# Nanobody substitutions against a Peptidase M15A C-terminal domain-containing protein

The target was a Peptidase M15A C-terminal domain-containing protein from Pseudomonadota.

Target sequence: MIDPQITPNFHLKEWKTHDGTGVPWDLIENVTKCAHNLQVLRNEIGKPITIISGFRNLTYNTKIGSKPTSQHVKGTAADIKVRGMSPKDVANAIEDLINDGKMDQGGVGVYSSFTHYDCRGKKARWRG

Starting nanobody, numbered sequentially along the chain: QVQLVESGGGSVQAGGSLRLSCAASGVTVSTVIMGWFRQAPGKQREFVAAIFPTRGSTYYADSVKGRFTITRDNAKNTMYLQMDSLKPEDTAVYYCNALEVGPGHTIYNYWGQGTQVTVSS

The predicted pose of the binder on its target:
Amino acid sequence: MIDPQITPNFHLKEWKTHDGTGVPWDLIENVTKCAHNLQVLRNEIGKPITIISGFRNLTYNTKIGSKPTSQHVKGTAADIKVRGMSPKDVANAIEDLINDGKMDQGGVGVYSSFTHYDCRGKKARWRG
Amino acid sequence: QVQLVESGGGSVQAGGSLRLSCAASGVTVSTVIMGWFRQAPGKQREFVAAIFPTRGSTYYADSVKGRFTITRDNAKNTMYLQMDSLKPEDTAVYYCNALEVGPGHTIYNYWGQGTQVTVSS
């Protein structure tokens, strides 16, 4: 099976839960929307974006101690890294794009080694 | 206006074949995710197969892998589902689906009217 390409730089397998399970089809709309938002970021910064965590099935999400309401369970989220940018720099780039109306409003979380983005539609900001 | 029109459904004996067509207008099949879904009486609608834009990568439900083949003909703006080795469990109304990402990252999800497939023993 060929790995489906969603956007020029993002493939469906990048959202796979780390336990090896794929994105269920009923969440494909959410993953597609998330991927298109990240493609805007990719085009703006001109650097590859690594997705270190995308969709989390509920079992895996519970195992790692995350809430069942996590946007990762809904397929709307990705934890990302960009080589040569701090997590804060990545978050600032996302914030600018949201403020310019180029990315969908959602959650932006800054962690020590990655940035969380989700396209939930409602503003949420935190540090982890 | 986006319209998806399915055809090719019918009755067939187990082990037989059918080819479904989905003629699209208002959307270009090569630029959106095109898919087939099915719904049997008393069950929830379930995913069958999808073909992705650009490179045409395909994705299948486990229950149909090796028996069903999704394709598209860009010149005719039409998607197909070749269904071989049909089983009574494949009996359902089959729906064509298009998933388009529009301006502002809005997701538009379009559905056809459905075509009945009946597989008898």
């Amino acid at each position: 099976m060929i790995d489906p390409q969603i956007t020029p730089n993002f493939h469906l397998k990048e959202w796979k839960t780390h336990d090896g399970t794929g994105v269920p089809w009923d969440l494909i709309e959410n993953v597609t929307k998330c991927a298109h938002n990240l493609q805007v970021l990719r085009n703006e910064i001109g650097k590859p974006i690594t997705i270190i965590s995308g969709f989390r099935n509920l079992t895996y999400n519970t195992k790692i101690g995350s809430k069942p309401t996590s946007q990762h369970v809904k397929g709307t989220a990705a934890d990302i890294k960009v080589r040569g940018m701090s997590p804060k720099d990545v978050a600032n780039a996302i914030e600018d794009l949201i403020n310019d109306g180029k990315m969908d409003q959602g959650g932006v979380g800054v962690y020590s080694s990655f940035t969380h983005y989700d396209c939930r539609g409602k503003k949420a900001r935190w540090r982890g | 206006q986006v319209q998806l029109v399915e055809s090719g459904g019918g009755s067939v004996q187990a082990g037989g074949s059918l080819r479904l067509s989905c003629a699209a207008s208002g959307v270009t099949v090569s630029t959106v995710i095109m898919g087939w879904f099915r719904q049997a009486p008393g069950k929830q609608r379930e995913f069958v197969a999808a073909i992705f834009p650009t490179r045409g990568s395909t994705y299948y439900a486990d229950s149909v892998k090796g028996r069903f083949t999704i394709t598209r003909d860009n010149a005719k703006n039409t998607m197909y589902l070749q269904m071989d080795s049909l089983k009574p469990e494949d009996t359902a109304v089959y729906y064509c689906n298009a998933l388009e990402v529009g301006p502002g990252h809005t997701i538009y999800n379009y559905w056809g009217q459905g075509t009945q497939v009946t597989v008898s023993s």

Nothing was measured in a lab: the structures and the effect of each substitution are computed predictions.

## Round 1: F52P

In the starting design, the first parent, CDR2 residue F52 rested against the target's P4 and W25. Proline here was computed to be unfavorable. The variant had no reliable binding pose, perhaps because proline both removed the aromatic surface and constrained the backbone.

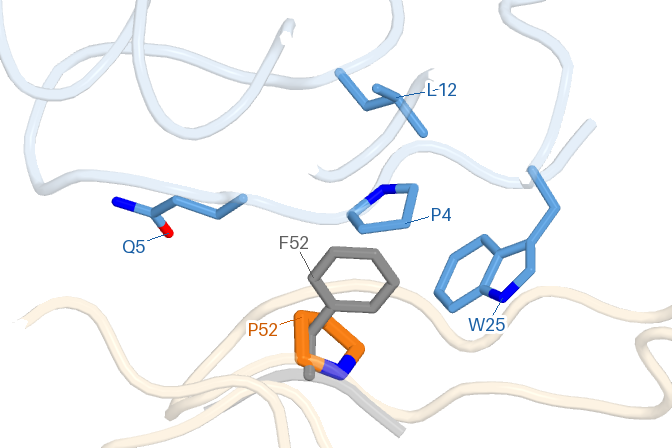
F52P near target P4, Q5, L12 and W25, with the old side chain in gray, the new one in orange and target residues in blue. Throughout, dashed lines are the polar contacts of just the one model drawn; the text follows the consensus of the predictions, so the two can differ.

## Round 2: S57L

S57, also in CDR2, lay against I2 and P4 in the target's N-terminal loop. The leucine variant ranked lower and could not be placed with confidence. Although leucine would suit these nonpolar neighbors chemically, there may have been too little room for it.

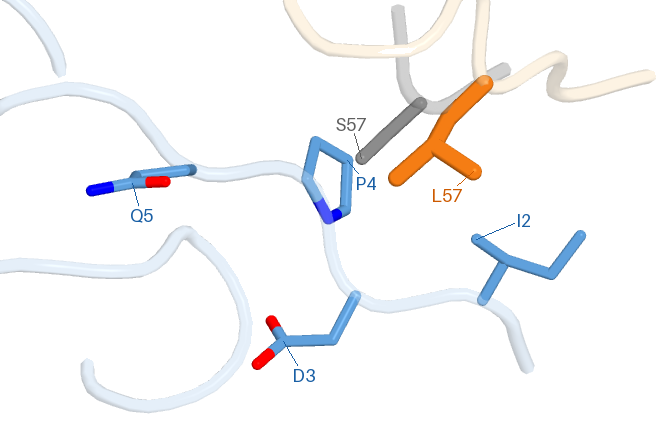
S57L beside target I2, D3, P4 and Q5.

## Round 3: S57R

Arginine was next to replace the serine that met target I2 and P4. The calculation disfavored it, and the pose was again uncertain. A long charged side chain had failed like a branched nonpolar one, suggesting that size was the shared problem.

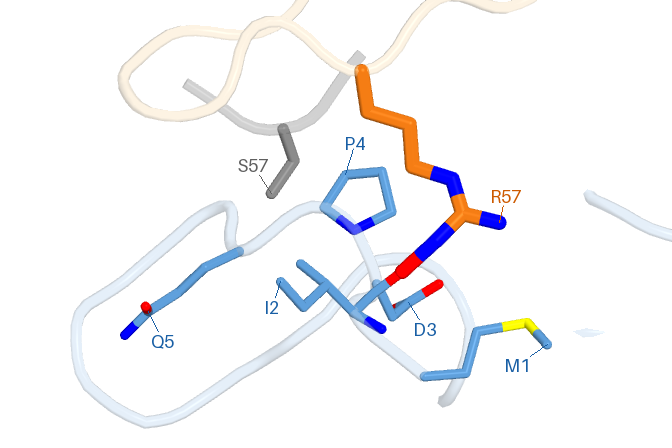
S57R with target residues M1 through Q5.

## Round 4: S57G

This substitution removed the serine side chain from its place against target I2 and P4. The result was a large predicted gain, and the variant became the parent.

G57 only grazed target I2, D3 and P4, but contacts changed elsewhere. Binder Y59 gained packing on target L12 and a hydrogen bond to the backbone of V23. In CDR3, H105 formed a hydrogen bond to target N37, while giving up its bond to the K102 backbone and its packing on D104. Glycine's small size or backbone freedom probably let CDR2 settle more comfortably against the target.

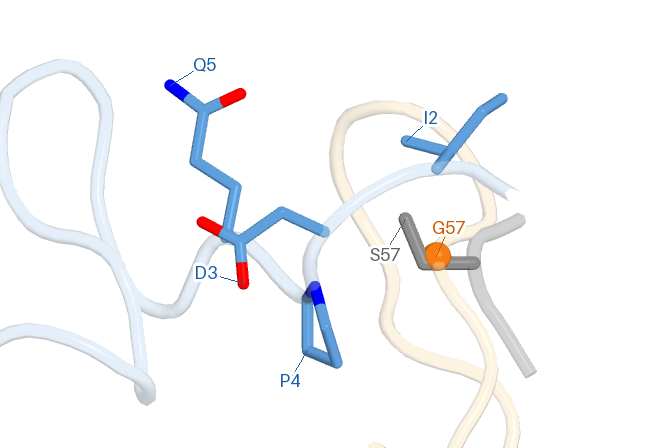
S57G beside target I2, D3, P4 and Q5.

## Round 5: A50T

A50 in CDR2 was one of several binder residues surrounding the target's helical W25. With threonine, the design ranked far lower. T50 held no consistent contact and the pose moved: binder I33 left W25 for T32, F52 also lost W25, and H105 lost a hydrogen bond to target D104. The branched, polar side chain likely intruded on space the tryptophan needed.

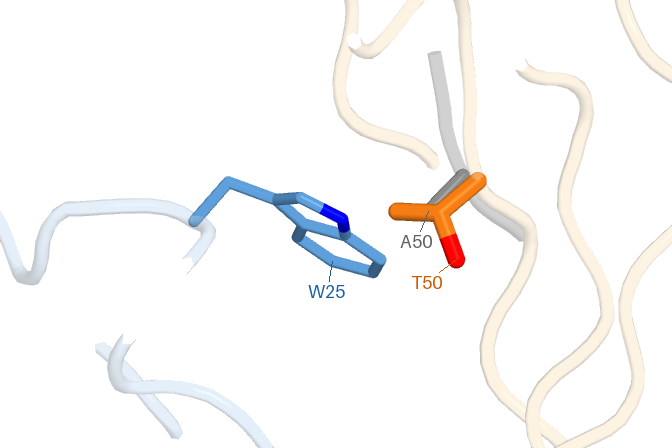
A50T next to target W25.

## Round 6: T58I

T58 in CDR2 made only glancing contact with target M1, I2 and P4. Isoleucine was inferior by the score. It brushed just M1 and I2, and the hydrogen bond from binder H105 to target D104 disappeared. The added nonpolar surface found no real packing, though the contacts do not clearly explain the loss.

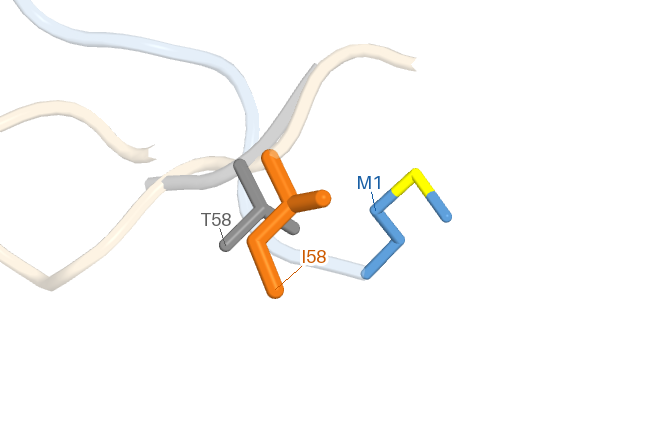
T58I near target M1.

## Round 7: G57N

The parent's G57 skimmed target I2, D3 and P4. Asparagine in its place brought a large predicted loss. N57 packed on I2 and P4, as serine had, and binder L99 and I107 gained contact with target E29 and K33, respectively. However, H105 lost its packing on H36 and its hydrogen bond to D104. Restoring a side chain apparently undid the fit that glycine allowed, despite the added contacts.

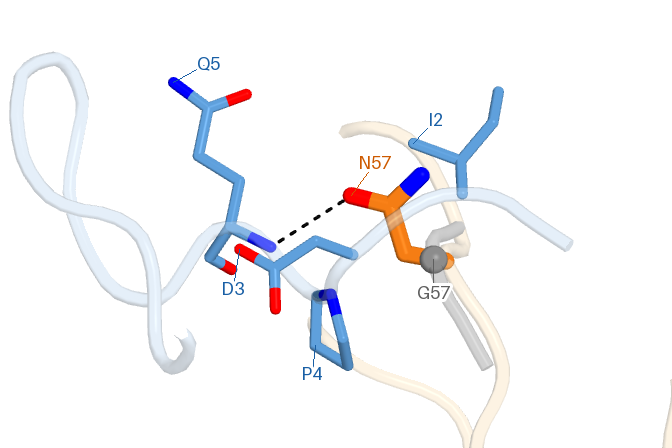
G57N alongside target I2, D3, P4 and Q5.

## Round 8: Y59R/G104V

Y59 in CDR2 packed on target L12 and W25 and hydrogen-bonded to the V23 backbone, while the binder's G104 in CDR3 lightly touched the target's D104. The pair was strongly disfavored by the calculation.

R59 kept L12 and the backbone bond but lost W25. V104 remained peripheral, and binder L99 gained contact with target E29. Lost tryptophan packing is a plausible cause, but valine could also have restricted CDR3, and the two effects were not separated.

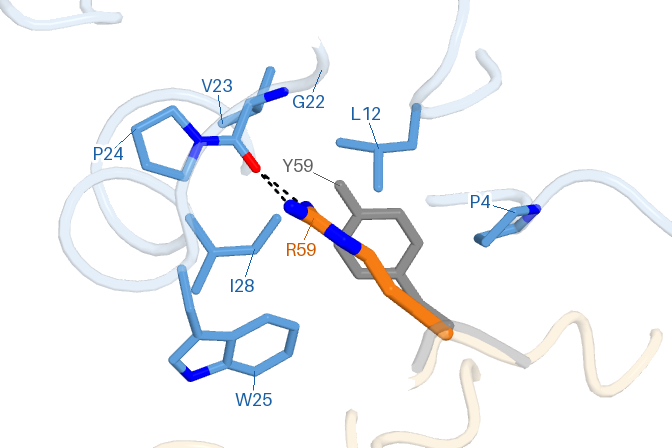
Y59R among target P4, L12, G22, V23, P24, W25 and I28.

## Round 9: G57R/Y59P

Both substitutions fell in CDR2, where G57 grazed target I2, D3 and P4, and Y59 engaged L12, W25 and the V23 backbone. The variant was far inferior by the score, with no dependable pose. Arginine at 57 had already been unfavorable alone, and proline may have distorted the backbone besides removing the tyrosine ring. Either could have contributed.

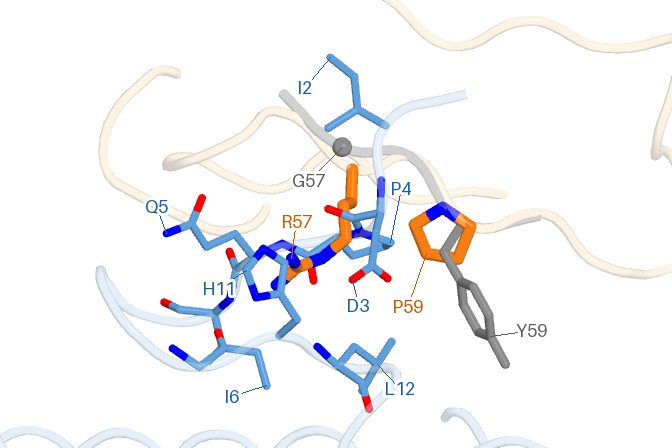
G57R/Y59P laid onto the parent's pose, with target I2 through I6 and F10 through L12.

## Round 10: H105Y

H105 in CDR3 lay against the target's helical H36 and N37 and hydrogen-bonded to N37 and D104. Tyrosine was computed to be highly unfavorable. No pose emerged with confidence, so there were no new contacts to interpret. Its longer reach, ending in a hydroxyl, may have been hard to accommodate.

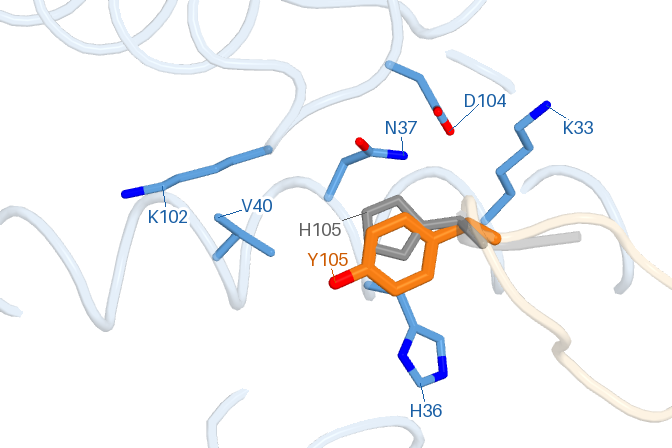
H105Y with target K33, H36, N37, V40, K102 and D104.

## Round 11: I107N

I107 in CDR3 rested on the target's helical E29. The asparagine variant ranked much lower. N107 kept that packing and added a hydrogen bond to E29, while binder R55, L99 and H105 gained packing on target Q5, E29 and D104, respectively. The contacts alone do not account for the drop. Possibly isoleucine's nonpolar bulk was worth more than a hydrogen bond competing with water.

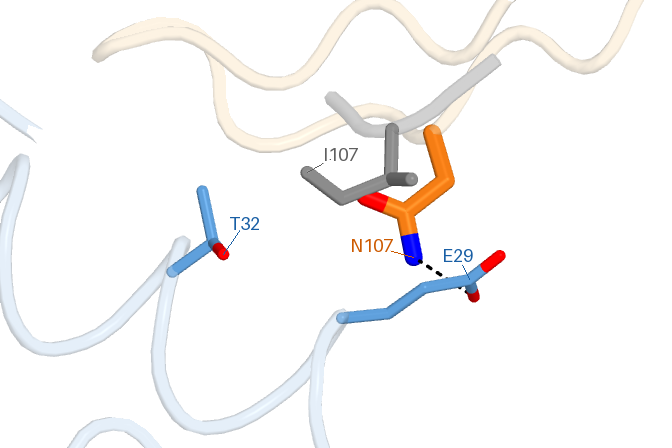
I107N near target E29 and T32.

## Round 12: G57D/Y59R

The parent again offered G57's light touch on target I2, D3 and P4, and Y59's contacts with L12, W25 and the V23 backbone. Replacing both gave a large predicted loss.

D57 packed on P4, and R59 retained only the backbone hydrogen bond. Binder L99 and I107 picked up target E29 and K33. Crowding at 57 and reduced nonpolar packing at 59 would both fit earlier rounds, but neither can be singled out.

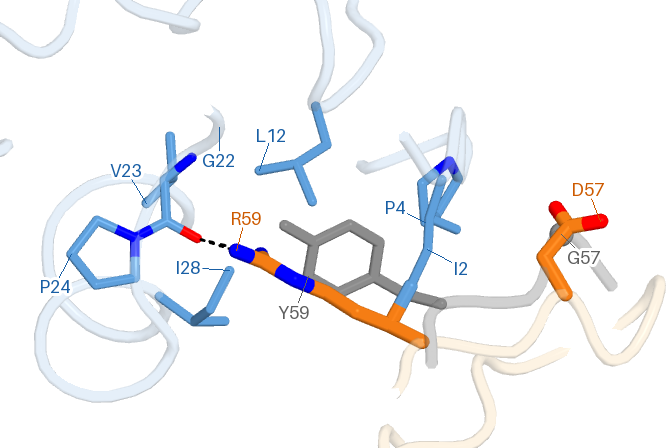
G57D/Y59R with target I2, P4, L12, G22, V23, P24 and I28.

## Round 13: T54I

T54 in CDR2 packed on Q5 of the target's N-terminal loop. Isoleucine was favored by the calculation, and this variant, carrying S57G/T54I, became the parent. I54 kept Q5 and extended to T7 and P8. It preserved threonine's branching while adding nonpolar surface, which probably suited the proline ring and the threonine methyl group on the target.

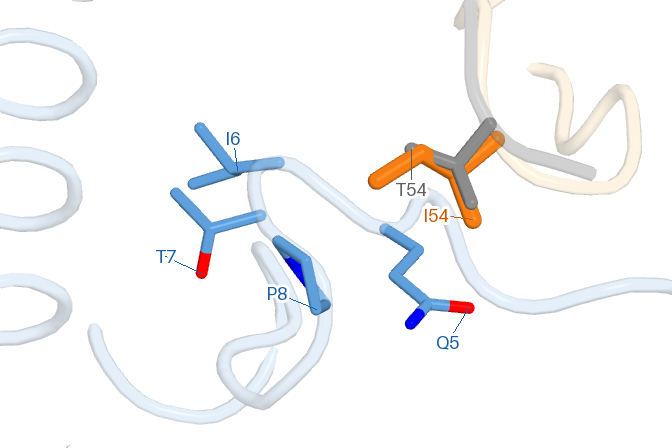
T54I against target Q5, I6, T7 and P8.

## Round 14: V101S

V101 in CDR3 sat against target H36. Serine proved far inferior by the score. S101 still touched H36 and now hydrogen-bonded to it, and binder Y59 gained target P4, but H105 lost its bond to N37. As at position 107, a new hydrogen bond seemingly could not replace a branched nonpolar side chain against this helix.

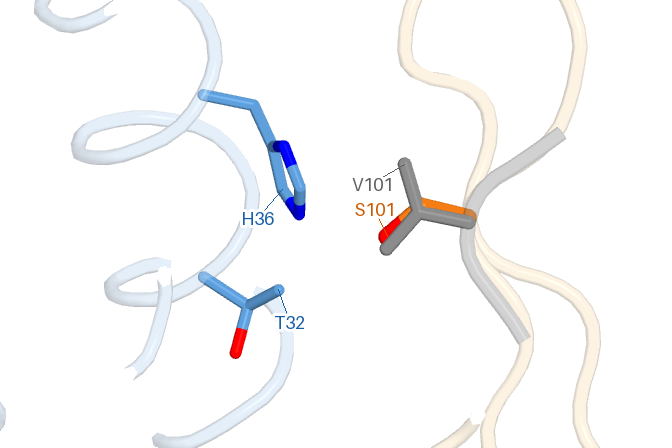
V101S beside target T32 and H36.

## Round 15: Y59M/H105I

In the parent, Y59 contacted target L12 and W25 and bonded to the V23 backbone. H105 packed on target K33, H36 and N37, with a hydrogen bond to N37. The double substitution was computed to be favorable and was carried into the next parent.

M59 packed on W25 and I28, and I105 kept all three helix contacts, so both hydrogen bonds were dispensable in this combination. Binder L99 and I107 gained target E29 and K33, while F52 lost W25. Better nonpolar fit may explain the gain, but neither substitution was tested alone. The L99 and I107 contacts had also appeared in unfavorable variants, so they were no guide to success.

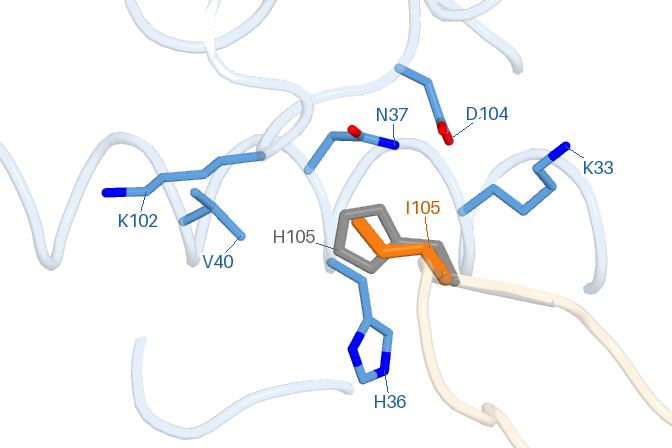
H105I with target K33, H36, N37, V40, K102 and D104.

## Round 16: I105F

The parent's I105 lay across target K33, H36 and N37. Phenylalanine was essentially neutral by the score, and isoleucine was retained. F105 exchanged K33 for V40, and binder L99 switched from target E29 to W25, changes that may have balanced out. A ring was therefore tolerated here. That points to the hydroxyl as tyrosine's problem in round 10, although the parents differed.

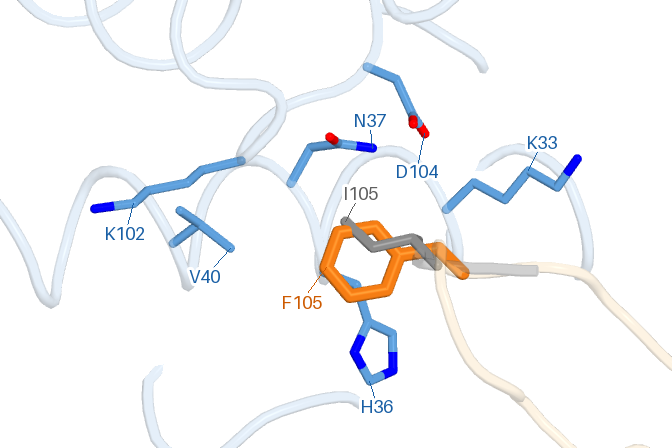
I105F with target K33, H36, N37, V40, K102 and D104.

## Round 17: F52I

In this parent, F52 packed only on target P4. Isoleucine there was a large predicted loss. I52 still met P4, but binder M59 lost its contact with target I28. Together with the proline result, this suggests that the flat ring helped shape the CDR2 surface in a way that neither aliphatic replacement could.

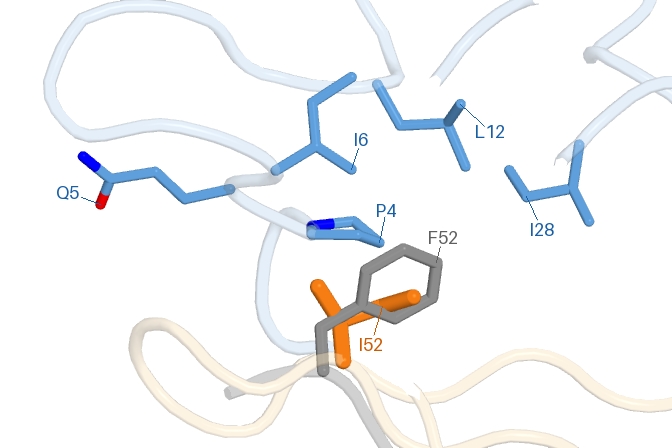
F52I among target P4, Q5, I6, L12 and I28.

## The best design and what the target wants

The best design came from round 15 and carried T54I/S57G/Y59M/H105I. It ranked far higher than the start and had a confidently predicted interface.

Final sequence: QVQLVESGGGSVQAGGSLRLSCAASGVTVSTVIMGWFRQAPGKQREFVAAIFPIRGGTMYADSVKGRFTITRDNAKNTMYLQMDSLKPEDTAVYYCNALEVGPGITIYNYWGQGTQVTVSS

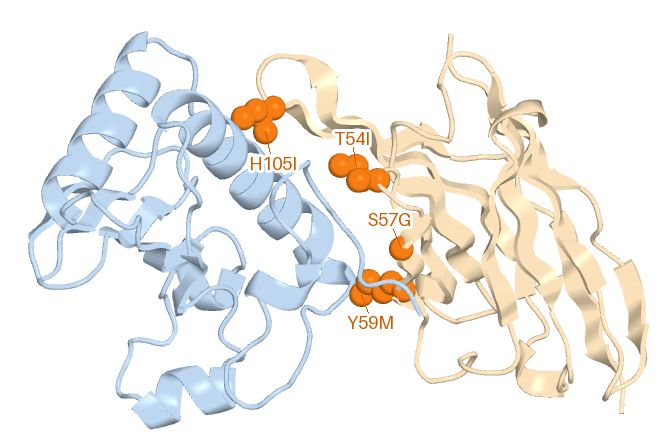
The whole final complex, with the target in pale blue, the binder in pale orange and side chains that differ from the start as orange spheres.

The predictions favor a nonpolar cradle for target W25, formed by I33 in CDR1, framework F37 and F47, and A50 and M59 in CDR2. Position 50 appears to need a small side chain. At 59, tyrosine and methionine both reached W25, whereas arginine and proline occurred only in unfavorable pairs.

Along the target's N-terminal loop, the calculations favor an aromatic F52 against P4, a nonpolar I54 over Q5, T7 and P8, and glycine at 57, where the absence of a side chain gave the only large gain. Framework Y60 also met target M1 in the final model.

Along the helix, they favor nonpolar CDR3 side chains, even opposite polar target residues: V101 on H36, I107 on E29 and K33, and isoleucine or phenylalanine at 105 on H36 and N37. Binder L99 packed on E29 and N109 hydrogen-bonded to it, but neither was varied.

The predictions argue against a side chain at 57, threonine at 50, isoleucine at 58, loss of the ring at 52 and tyrosine at 105. They also disfavor trading nonpolar packing at 101 or 107 for a hydrogen bond.